# Side-chain replacements in an antibody Fv against a bacterial TNase-like domain-containing protein

Target, a bacterial TNase-like domain-containing protein: MNKRWPLAVLATLLLILPAHTHAKKQYGIATVSKVTSIYDADTFRVNIDGWPAIVGQHVPVRVKGVDAPEIRGKCKTEKHLARVAKQFTVEQLRTAKEIRLTNIERGKYFRLLADVEIDGQLLADKLIKAGIARPYQGGKRETWCY

Starting Fv, numbered sequentially along each chain: VH: QVQLQESGPGLVKPSETLSLTCTVSGFSVTSYNNHWVRQAPGKGLEWLGVIARNGSTDYNTPFTSRLTISVDTSKNQFSLKLSSVTAADTAVYYCARFKDPGFDHWGQGTLVTVSS VL: EIVLTQSPDFQSVTPKEKVTITCRASQSVLAILHWYQQKPDQSPKLLIKHAGLLQSGIPSRFSGSGSGTDFTLTINSLEAEDAATYYCQQSLSDPFTFGQGTKLEIK

Backbone model:
Amino acid sequence: MNKRWPLAVLATLLLILPAHTHAKKQYGIATVSKVTSIYDADTFRVNIDGWPAIVGQHVPVRVKGVDAPEIRGKCKTEKHLARVAKQFTVEQLRTAKEIRLTNIERGKYFRLLADVEIDGQLLADKLIKAGIARPYQGGKRETWCY
Amino acid sequence: QVQLQESGPGLVKPSETLSLTCTVSGFSVTSYNNHWVRQAPGKGLEWLGVIARNGSTDYNTPFTSRLTISVDTSKNQFSLKLSSVTAADTAVYYCARFKDPGFDHWGQGTLVTVSS
Amino acid sequence: EIVLTQSPDFQSVTPKEKVTITCRASQSVLAILHWYQQKPDQSPKLLIKHAGLLQSGIPSRFSGSGSGTDFTLTINSLEAEDAATYYCQQSLSDPFTFGQGTKLEIK
């Protein structure tokens, strides 16, 4: 009377998931000619005079690599932080001598996802350094409601 | 638990290089901007500089020629080197994380004395 | 560089009284100003961020207010453990700067 179980093959289900390593398409560098509106700390609209007018006017831009508090956030703390963070971005953009978009990626419906350089320094890094935004590359966001 | 801990020699001779390491646990050293702040005995807090999560650095103006802040991601550490020290560099040295905003976590501090 | 000037430099206060400490910036820091408490032989401890937001775990007797150049830290009904030095700090621009500190002692 013989019972045999196949050995479990459980051990190696670990996927070496290929990192999704394909490079995201990046569309070069653009110099901002005018900031036309600012929605919050990481989202604003610009004119890019070097682009055809149909695509270079009032172009929405999202700052790459940050999570900022939302103006319509869930709590009073988040709403307050969002207003302060917006004021910071307004001041940075208003006093800038040169604003460049680099590593530009296509977002939804003409929105650009870009590194935003203000006088040679990244706006994302300035926001994080001031403590009014967090590093973010996707995934779960930490709460702003403490 | 988020923790930062300074380590390094407590005594440094004038004209030599002060070298400190901050060991970080409970978060990745590349997740936030990490700073050095010092406090001379009986004095206030003085910001020295920062290493950003992307490795870029900024230093307080008096220190731009003498200060180097660096990161070792494999050890989850960041470090300070201050060259050509004098007695005026005697202080408690703190490492600190800046988040949300503010220095929400600090090391214990380490006293460094510059003396012959 | 943004200079932060605190007032007073030193204050001796009776327990249960209200204490007010001010911080004046040489130029606007918006609301990007923070307050720290430092007890003898200890690291600084974050109390207030963004001028008025209480850090988690800080007693509600601490509050902050202000924007632009004028800021206030208030301790309502002072406790004995509040004897410490208090610092304001701005993070609007590099270099980050601290006020010179305000030392509170208990009578």

All structures and effects on binding are computed predictions that have not been tested experimentally.

## Round 1

Introduced into the starting reference, heavy-chain D58F and light-chain I32L are predicted to impair binding. Heavy-chain D58 in CDR-H2 forms a salt bridge with target K129, and light-chain I32 in CDR-L1 rests against target V84. The variant cannot be placed reliably, so the lost charge and the altered branching both remain possible causes.

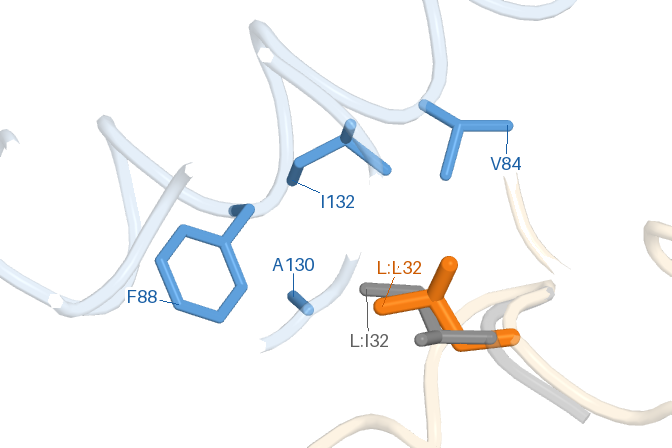
Light-chain I32L near target V84, F88, A130 and I132, with the old side chain gray, the new one orange and target residues blue. Throughout, dashed lines are the polar contacts of just the one model drawn; a bond that most other predictions lack is treated as absent in the text.

## Round 2

The light-chain H50R variant's predicted engagement with the target fades. In CDR-L2, H50 makes a backbone hydrogen bond with target H80 and lies against target L81, V84 and I132. Arginine yields no dependable binding geometry, perhaps because a long, charged side chain suits this nonpolar patch poorly.

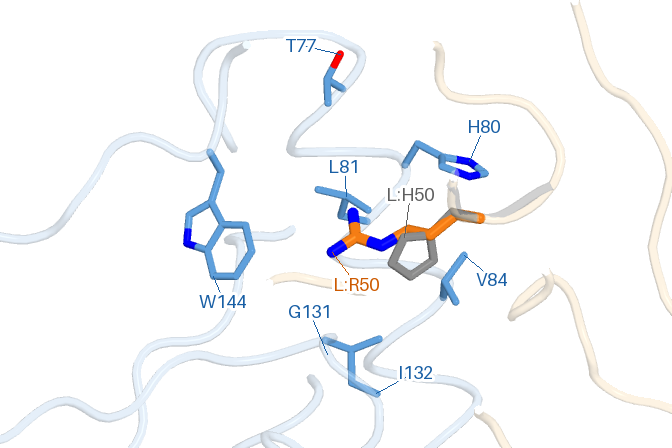
Light-chain H50R, superimposed on the earlier design's pose, near target H80, L81, V84 and I132.

## Round 3

The binder bearing light-chain I32W is predicted to underperform the reference. Isoleucine contacts target V84, whereas tryptophan leaves the binder's position uncertain. The indole ring may be too large for the available space.

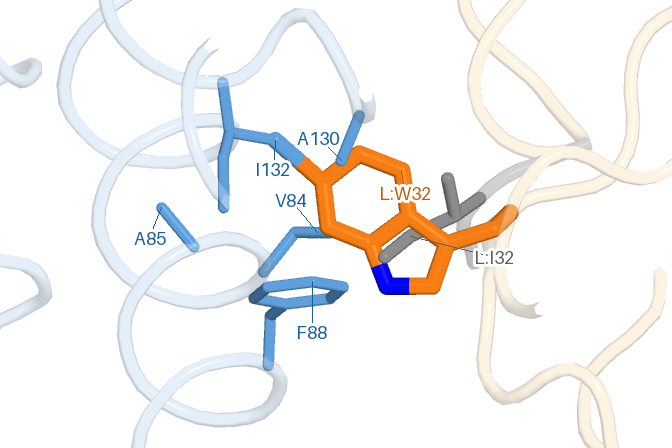
Light-chain I32W near target V84, A85, F88, A130 and I132.

## Round 4

Heavy-chain S56K is computed to be favorable for binding. The CDR-H2 serine has no stable target contact, but lysine forms a salt bridge with target D125. Its length and positive charge probably bring this carboxylate within reach. The variant becomes the reference.

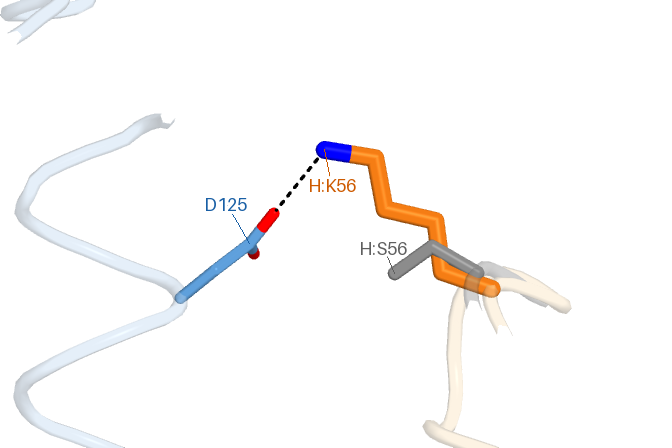
Heavy-chain S56K near target D125.

## Round 5

With heavy-chain D100Y and light-chain L30I, predicted affinity is sharply down. In the reference, D100 of CDR-H3 forms a salt bridge with target R134, although it also lies near the like-charged target E142. Light-chain L30 contacts target Q87. No reliable complex emerges for the variant, and neither replacement can be blamed alone.

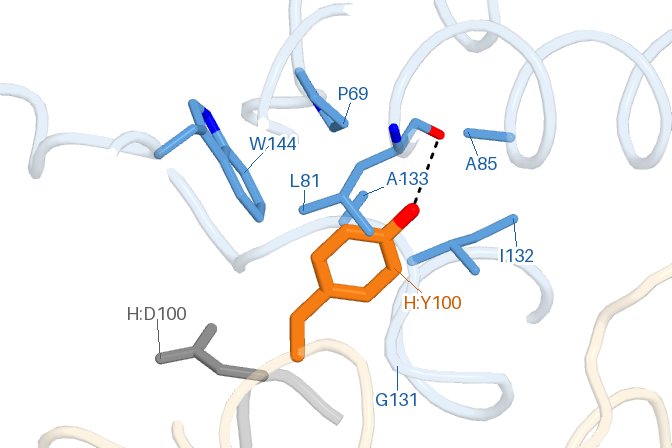
Heavy-chain D100Y near target G131, I132, A133 and W144.

## Round 6

Swapped into the reference, heavy-chain Y32H and P101H are predicted to impair binding severely. Y32 in CDR-H1 only grazes target E142, while P101 in CDR-H3 sits against target G131. The variant has no well-defined placement, so its contacts cannot explain the size of the loss.

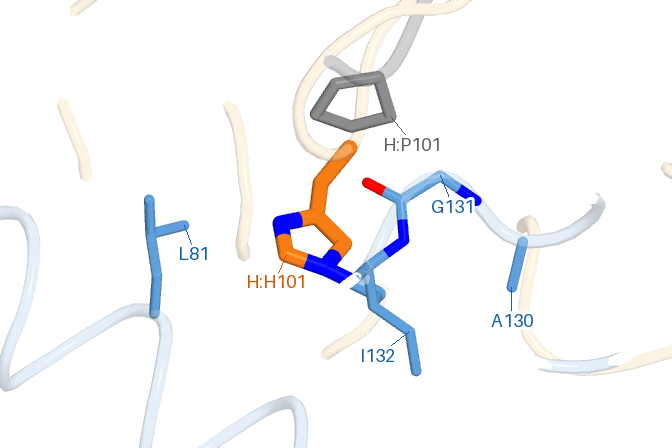
Heavy-chain P101H near target L81, A130, G131 and I132.

## Round 7

The light-chain S91M variant's engagement is expected to remain about steady. The CDR-L3 serine hydrogen-bonds to the backbone of target A130, whereas methionine merely brushes target K129 and A130. Elsewhere, heavy-chain V50 and D58 gain packing against target K129, light-chain I32 reaches target F88, and heavy-chain P101 loses its packing against target G131. These shifts may cancel, and the replacement is not retained.

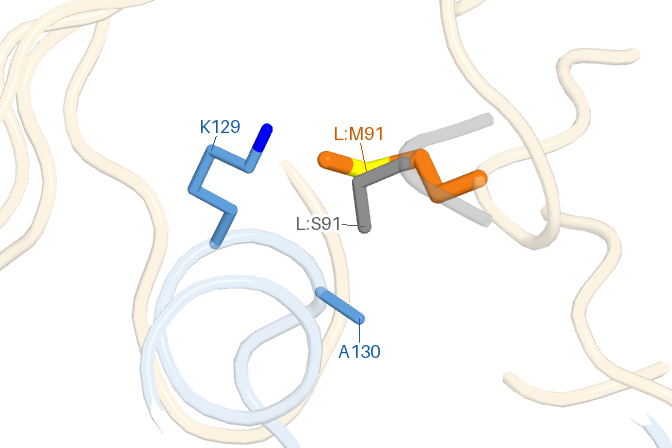
Light-chain S91M near target K129 and A130.

## Round 8

The binder bearing light-chain G52I and L92F is predicted to outperform the reference by a wide margin. In CDR-L2, I52 meets target H80 where glycine has no lasting contact. In CDR-L3, F92 keeps leucine's contact with target F88 and extends to target E91. Light-chain I32 also gains contact with target F88. Broader packing plausibly explains the improvement, and both replacements enter the reference, their separate contributions unresolved.

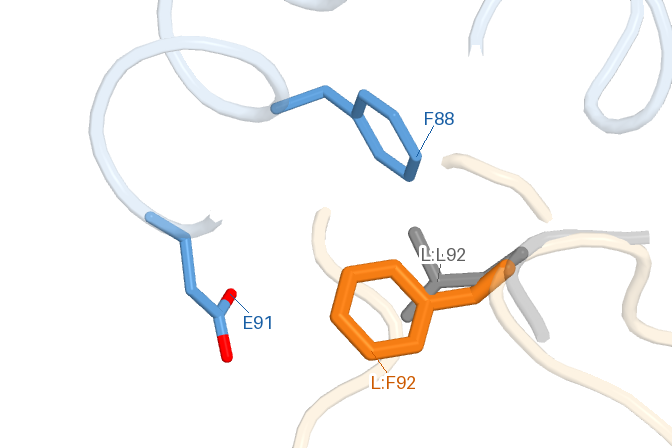
Light-chain L92F near target F88 and E91.

## Round 9

Heavy-chain R53Y and D100T are together modelled as favorable. In CDR-H2, Y53 preserves arginine's contact with target P135, adds target I128 and hydrogen-bonds to target D125. T100 gives up aspartate's packing and salt bridge with target R134 but keeps target W144. It also settles against target G131, I132 and A133, hydrogen-bonding to the A133 backbone, while light-chain I32 gains target A130. The closer fit of the neutral side chains may outweigh the lost ion pair. Both are carried forward.

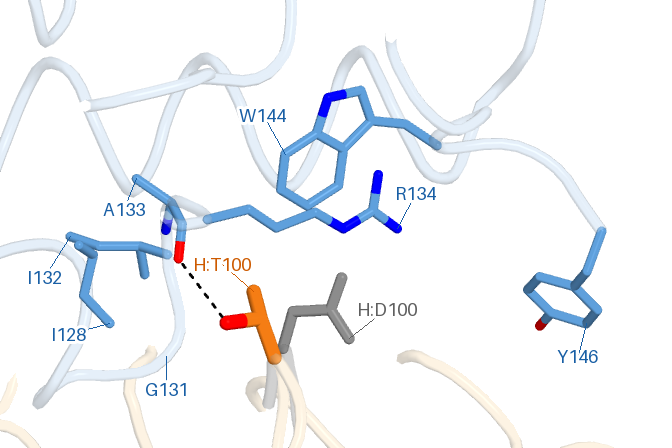
Heavy-chain D100T near target G131, I132, A133, R134 and W144.

## Round 10

With heavy-chain T100G and light-chain A31G, predicted affinity is essentially flat. Heavy-chain G100 loses threonine's packing and hydrogen bond, only skimming target G131, R134 and W144. Light-chain G31 retains little of alanine's contact with target V84, and light-chain I32 loses target A130. The thinner contacts do not explain the unchanged outcome. The reference stands.

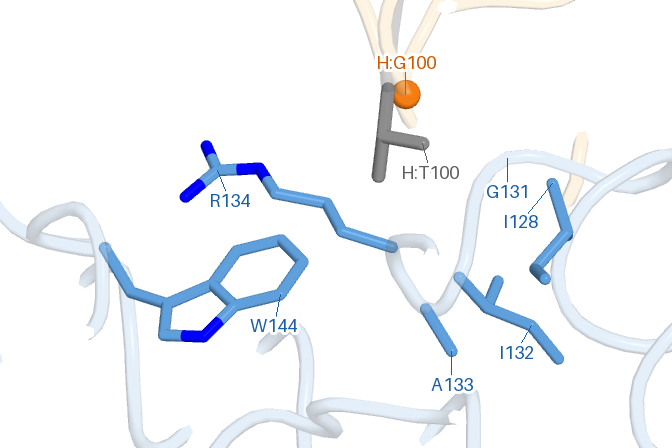
Heavy-chain T100G near target G131, A133, R134 and W144.

## Round 11

Placed in the current reference, light-chain I32W is predicted to impair binding greatly. Isoleucine now nestles among target V84, F88, A130 and I132, and tryptophan again gives no trustworthy arrangement. Losses in two backgrounds suggest that this hydrophobic site limits side-chain size.

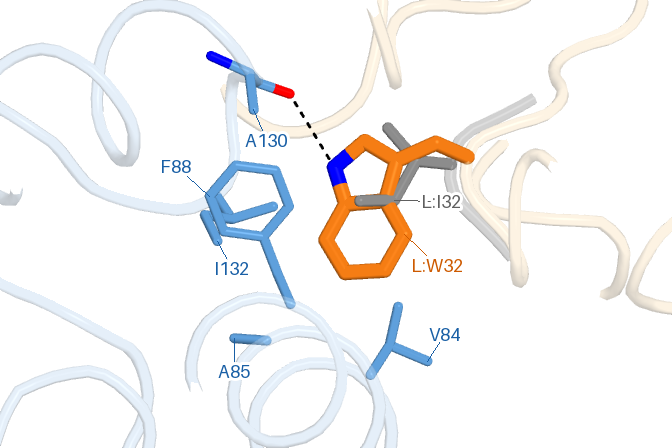
Light-chain I32W near target V84, A85, F88, A130 and I132.

## Round 12

The heavy-chain P101G variant's modelled engagement intensifies. Proline makes only glancing contact with target L81 and G131, whereas glycine forms a backbone-to-backbone hydrogen bond with G131. Glycine's flexibility and amide hydrogen, both missing in proline, may permit this pairing. Neighboring heavy-chain T100 gains target R134 but loses its packing against target G131 and I132 and its bond to target A133. The variant becomes the reference.

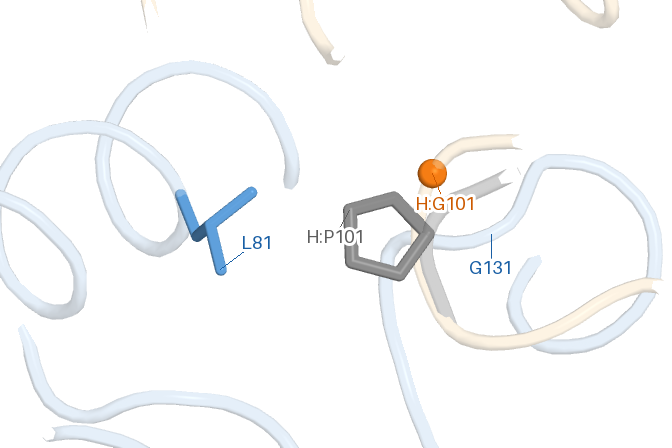
Heavy-chain P101G near target L81 and G131.

## Round 13

The binder bearing heavy-chain T100H is predicted to perform like the reference. Histidine lies against target R134 and W144 just as threonine does, and light-chain H50 gains packing with target G131. The ring appears tolerated without adding much, and threonine stays.

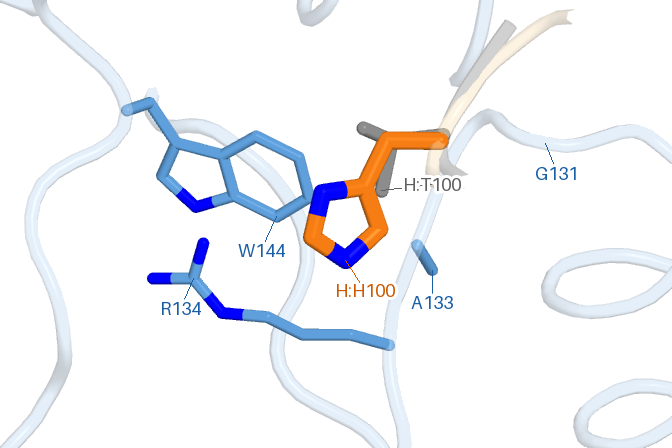
Heavy-chain T100H near target G131, A133, R134 and W144.

## Round 14

Light-chain S91D and F96W, both in CDR-L3, are computed to be unfavorable. D91 still touches target A130 but lacks serine's hydrogen bond to its backbone, while W96 contacts target K129 as phenylalanine does. The bond from heavy-chain G101 to target G131 disappears, as does the contact of light-chain I32 with target A130. Either the new charge or the larger ring could disturb the fit against this target loop. Neither is kept.

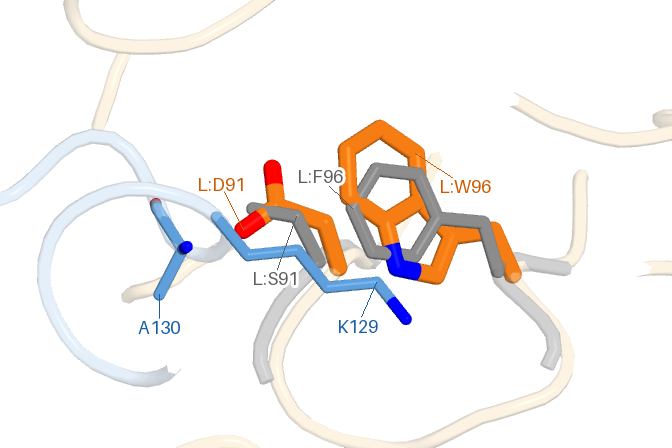
Light-chain S91D and F96W near target K129 and A130.

## Round 15

With heavy-chain V50D, predicted affinity stays about level. The CDR-H2 valine scarcely reaches target K129, whereas aspartate forms a salt bridge with it. That lysine already pairs with heavy-chain D58 and light-chain D94, so another carboxylate may only repay the cost of shedding its water. Valine is retained.

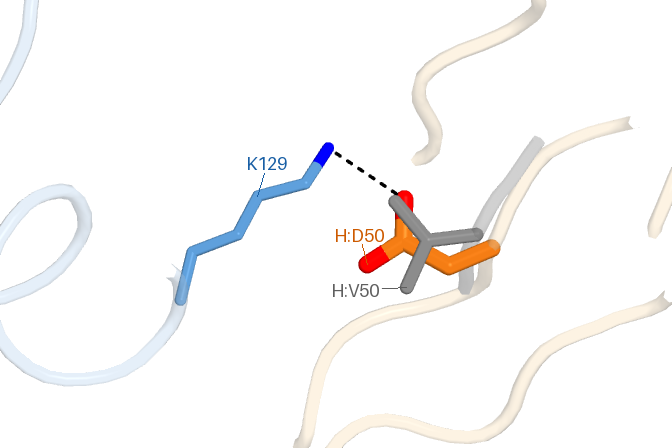
Heavy-chain V50D near target K129.

## Round 16

Swapped into the reference, heavy-chain T100N is not expected to alter binding appreciably. Asparagine keeps threonine's contact with target W144 but drops target R134, suggesting that the latter contact contributes little here. The reference is unchanged.

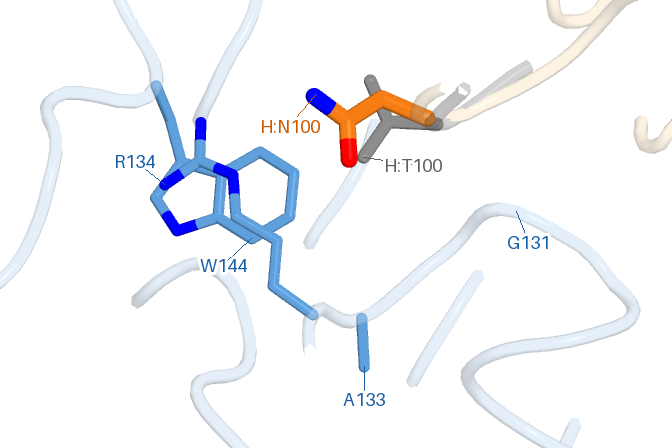
Heavy-chain T100N near target G131, A133, R134 and W144.

## Round 17

The light-chain F92V variant's predicted engagement remains about steady. Valine keeps the contact with target F88 but not target E91, so an aromatic ring seems unnecessary. This hints that light-chain G52I matters in round 8, although it is never tested alone. Phenylalanine stays.

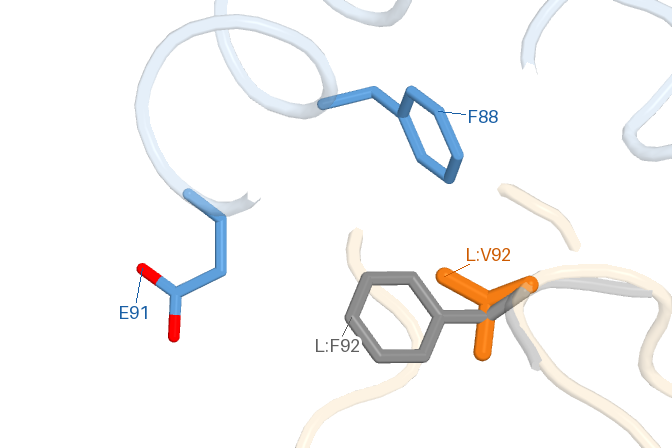
Light-chain F92V near target F88 and E91.

## Final design

The best design overall is the round 12 variant: VH: QVQLQESGPGLVKPSETLSLTCTVSGFSVTSYNNHWVRQAPGKGLEWLGVIAYNGKTDYNTPFTSRLTISVDTSKNQFSLKLSSVTAADTAVYYCARFKTGGFDHWGQGTLVTVSS VL: EIVLTQSPDFQSVTPKEKVTITCRASQSVLAILHWYQQKPDQSPKLLIKHAILLQSGIPSRFSGSGSGTDFTLTINSLEAEDAATYYCQQSFSDPFTFGQGTKLEIK

It carries heavy-chain R53Y, S56K, D100T and P101G with light-chain G52I and L92F. Its interface is modelled with confidence, and its predicted binding is far better than that of the starting Fv.

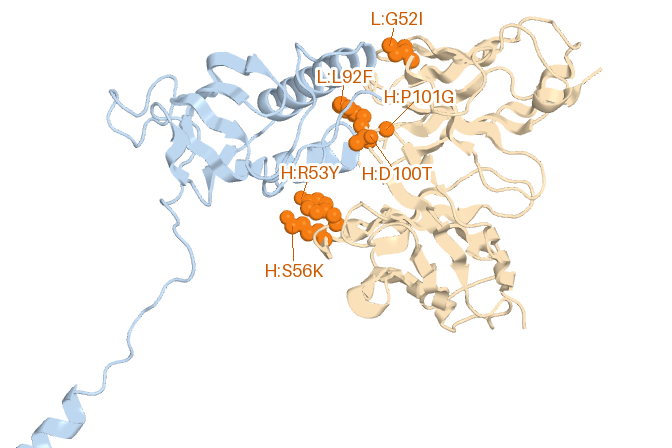
The final complex, with the target pale blue, the binder pale orange and side chains that differ from the start as orange spheres.

## What the predictions favor

Along the target surface from T77 to E91, the predictions favor largely hydrophobic packing by light-chain L30, I32, H50, I52, L53 and F92. Light-chain position 32 suits isoleucine, while position 92 accepts valine as readily as phenylalanine.

The target's D125 and K129 favor complementary partners. Heavy-chain K56 pairs with D125, supported by hydrogen bonds from heavy-chain Y53 and N54. Heavy-chain D58 and light-chain D94 pair with K129, beside light-chain F96, and a further acid brings no clear gain.

Around target A130 and G131, where heavy-chain F98 packs, the models favor small residues that bond to the backbone, especially heavy-chain G101. Light-chain S91 does likewise, although methionine is tolerated there. Heavy-chain position 100 is permissive, with threonine, glycine, histidine and asparagine faring similarly in the backgrounds tested.

The predictions argue against tryptophan at light-chain position 32 and arginine at light-chain position 50. They also disfavor heavy-chain D58F with light-chain I32L, heavy-chain D100Y with light-chain L30I, heavy-chain Y32H with P101H, and light-chain S91D with F96W, though that evidence applies only to the pairs.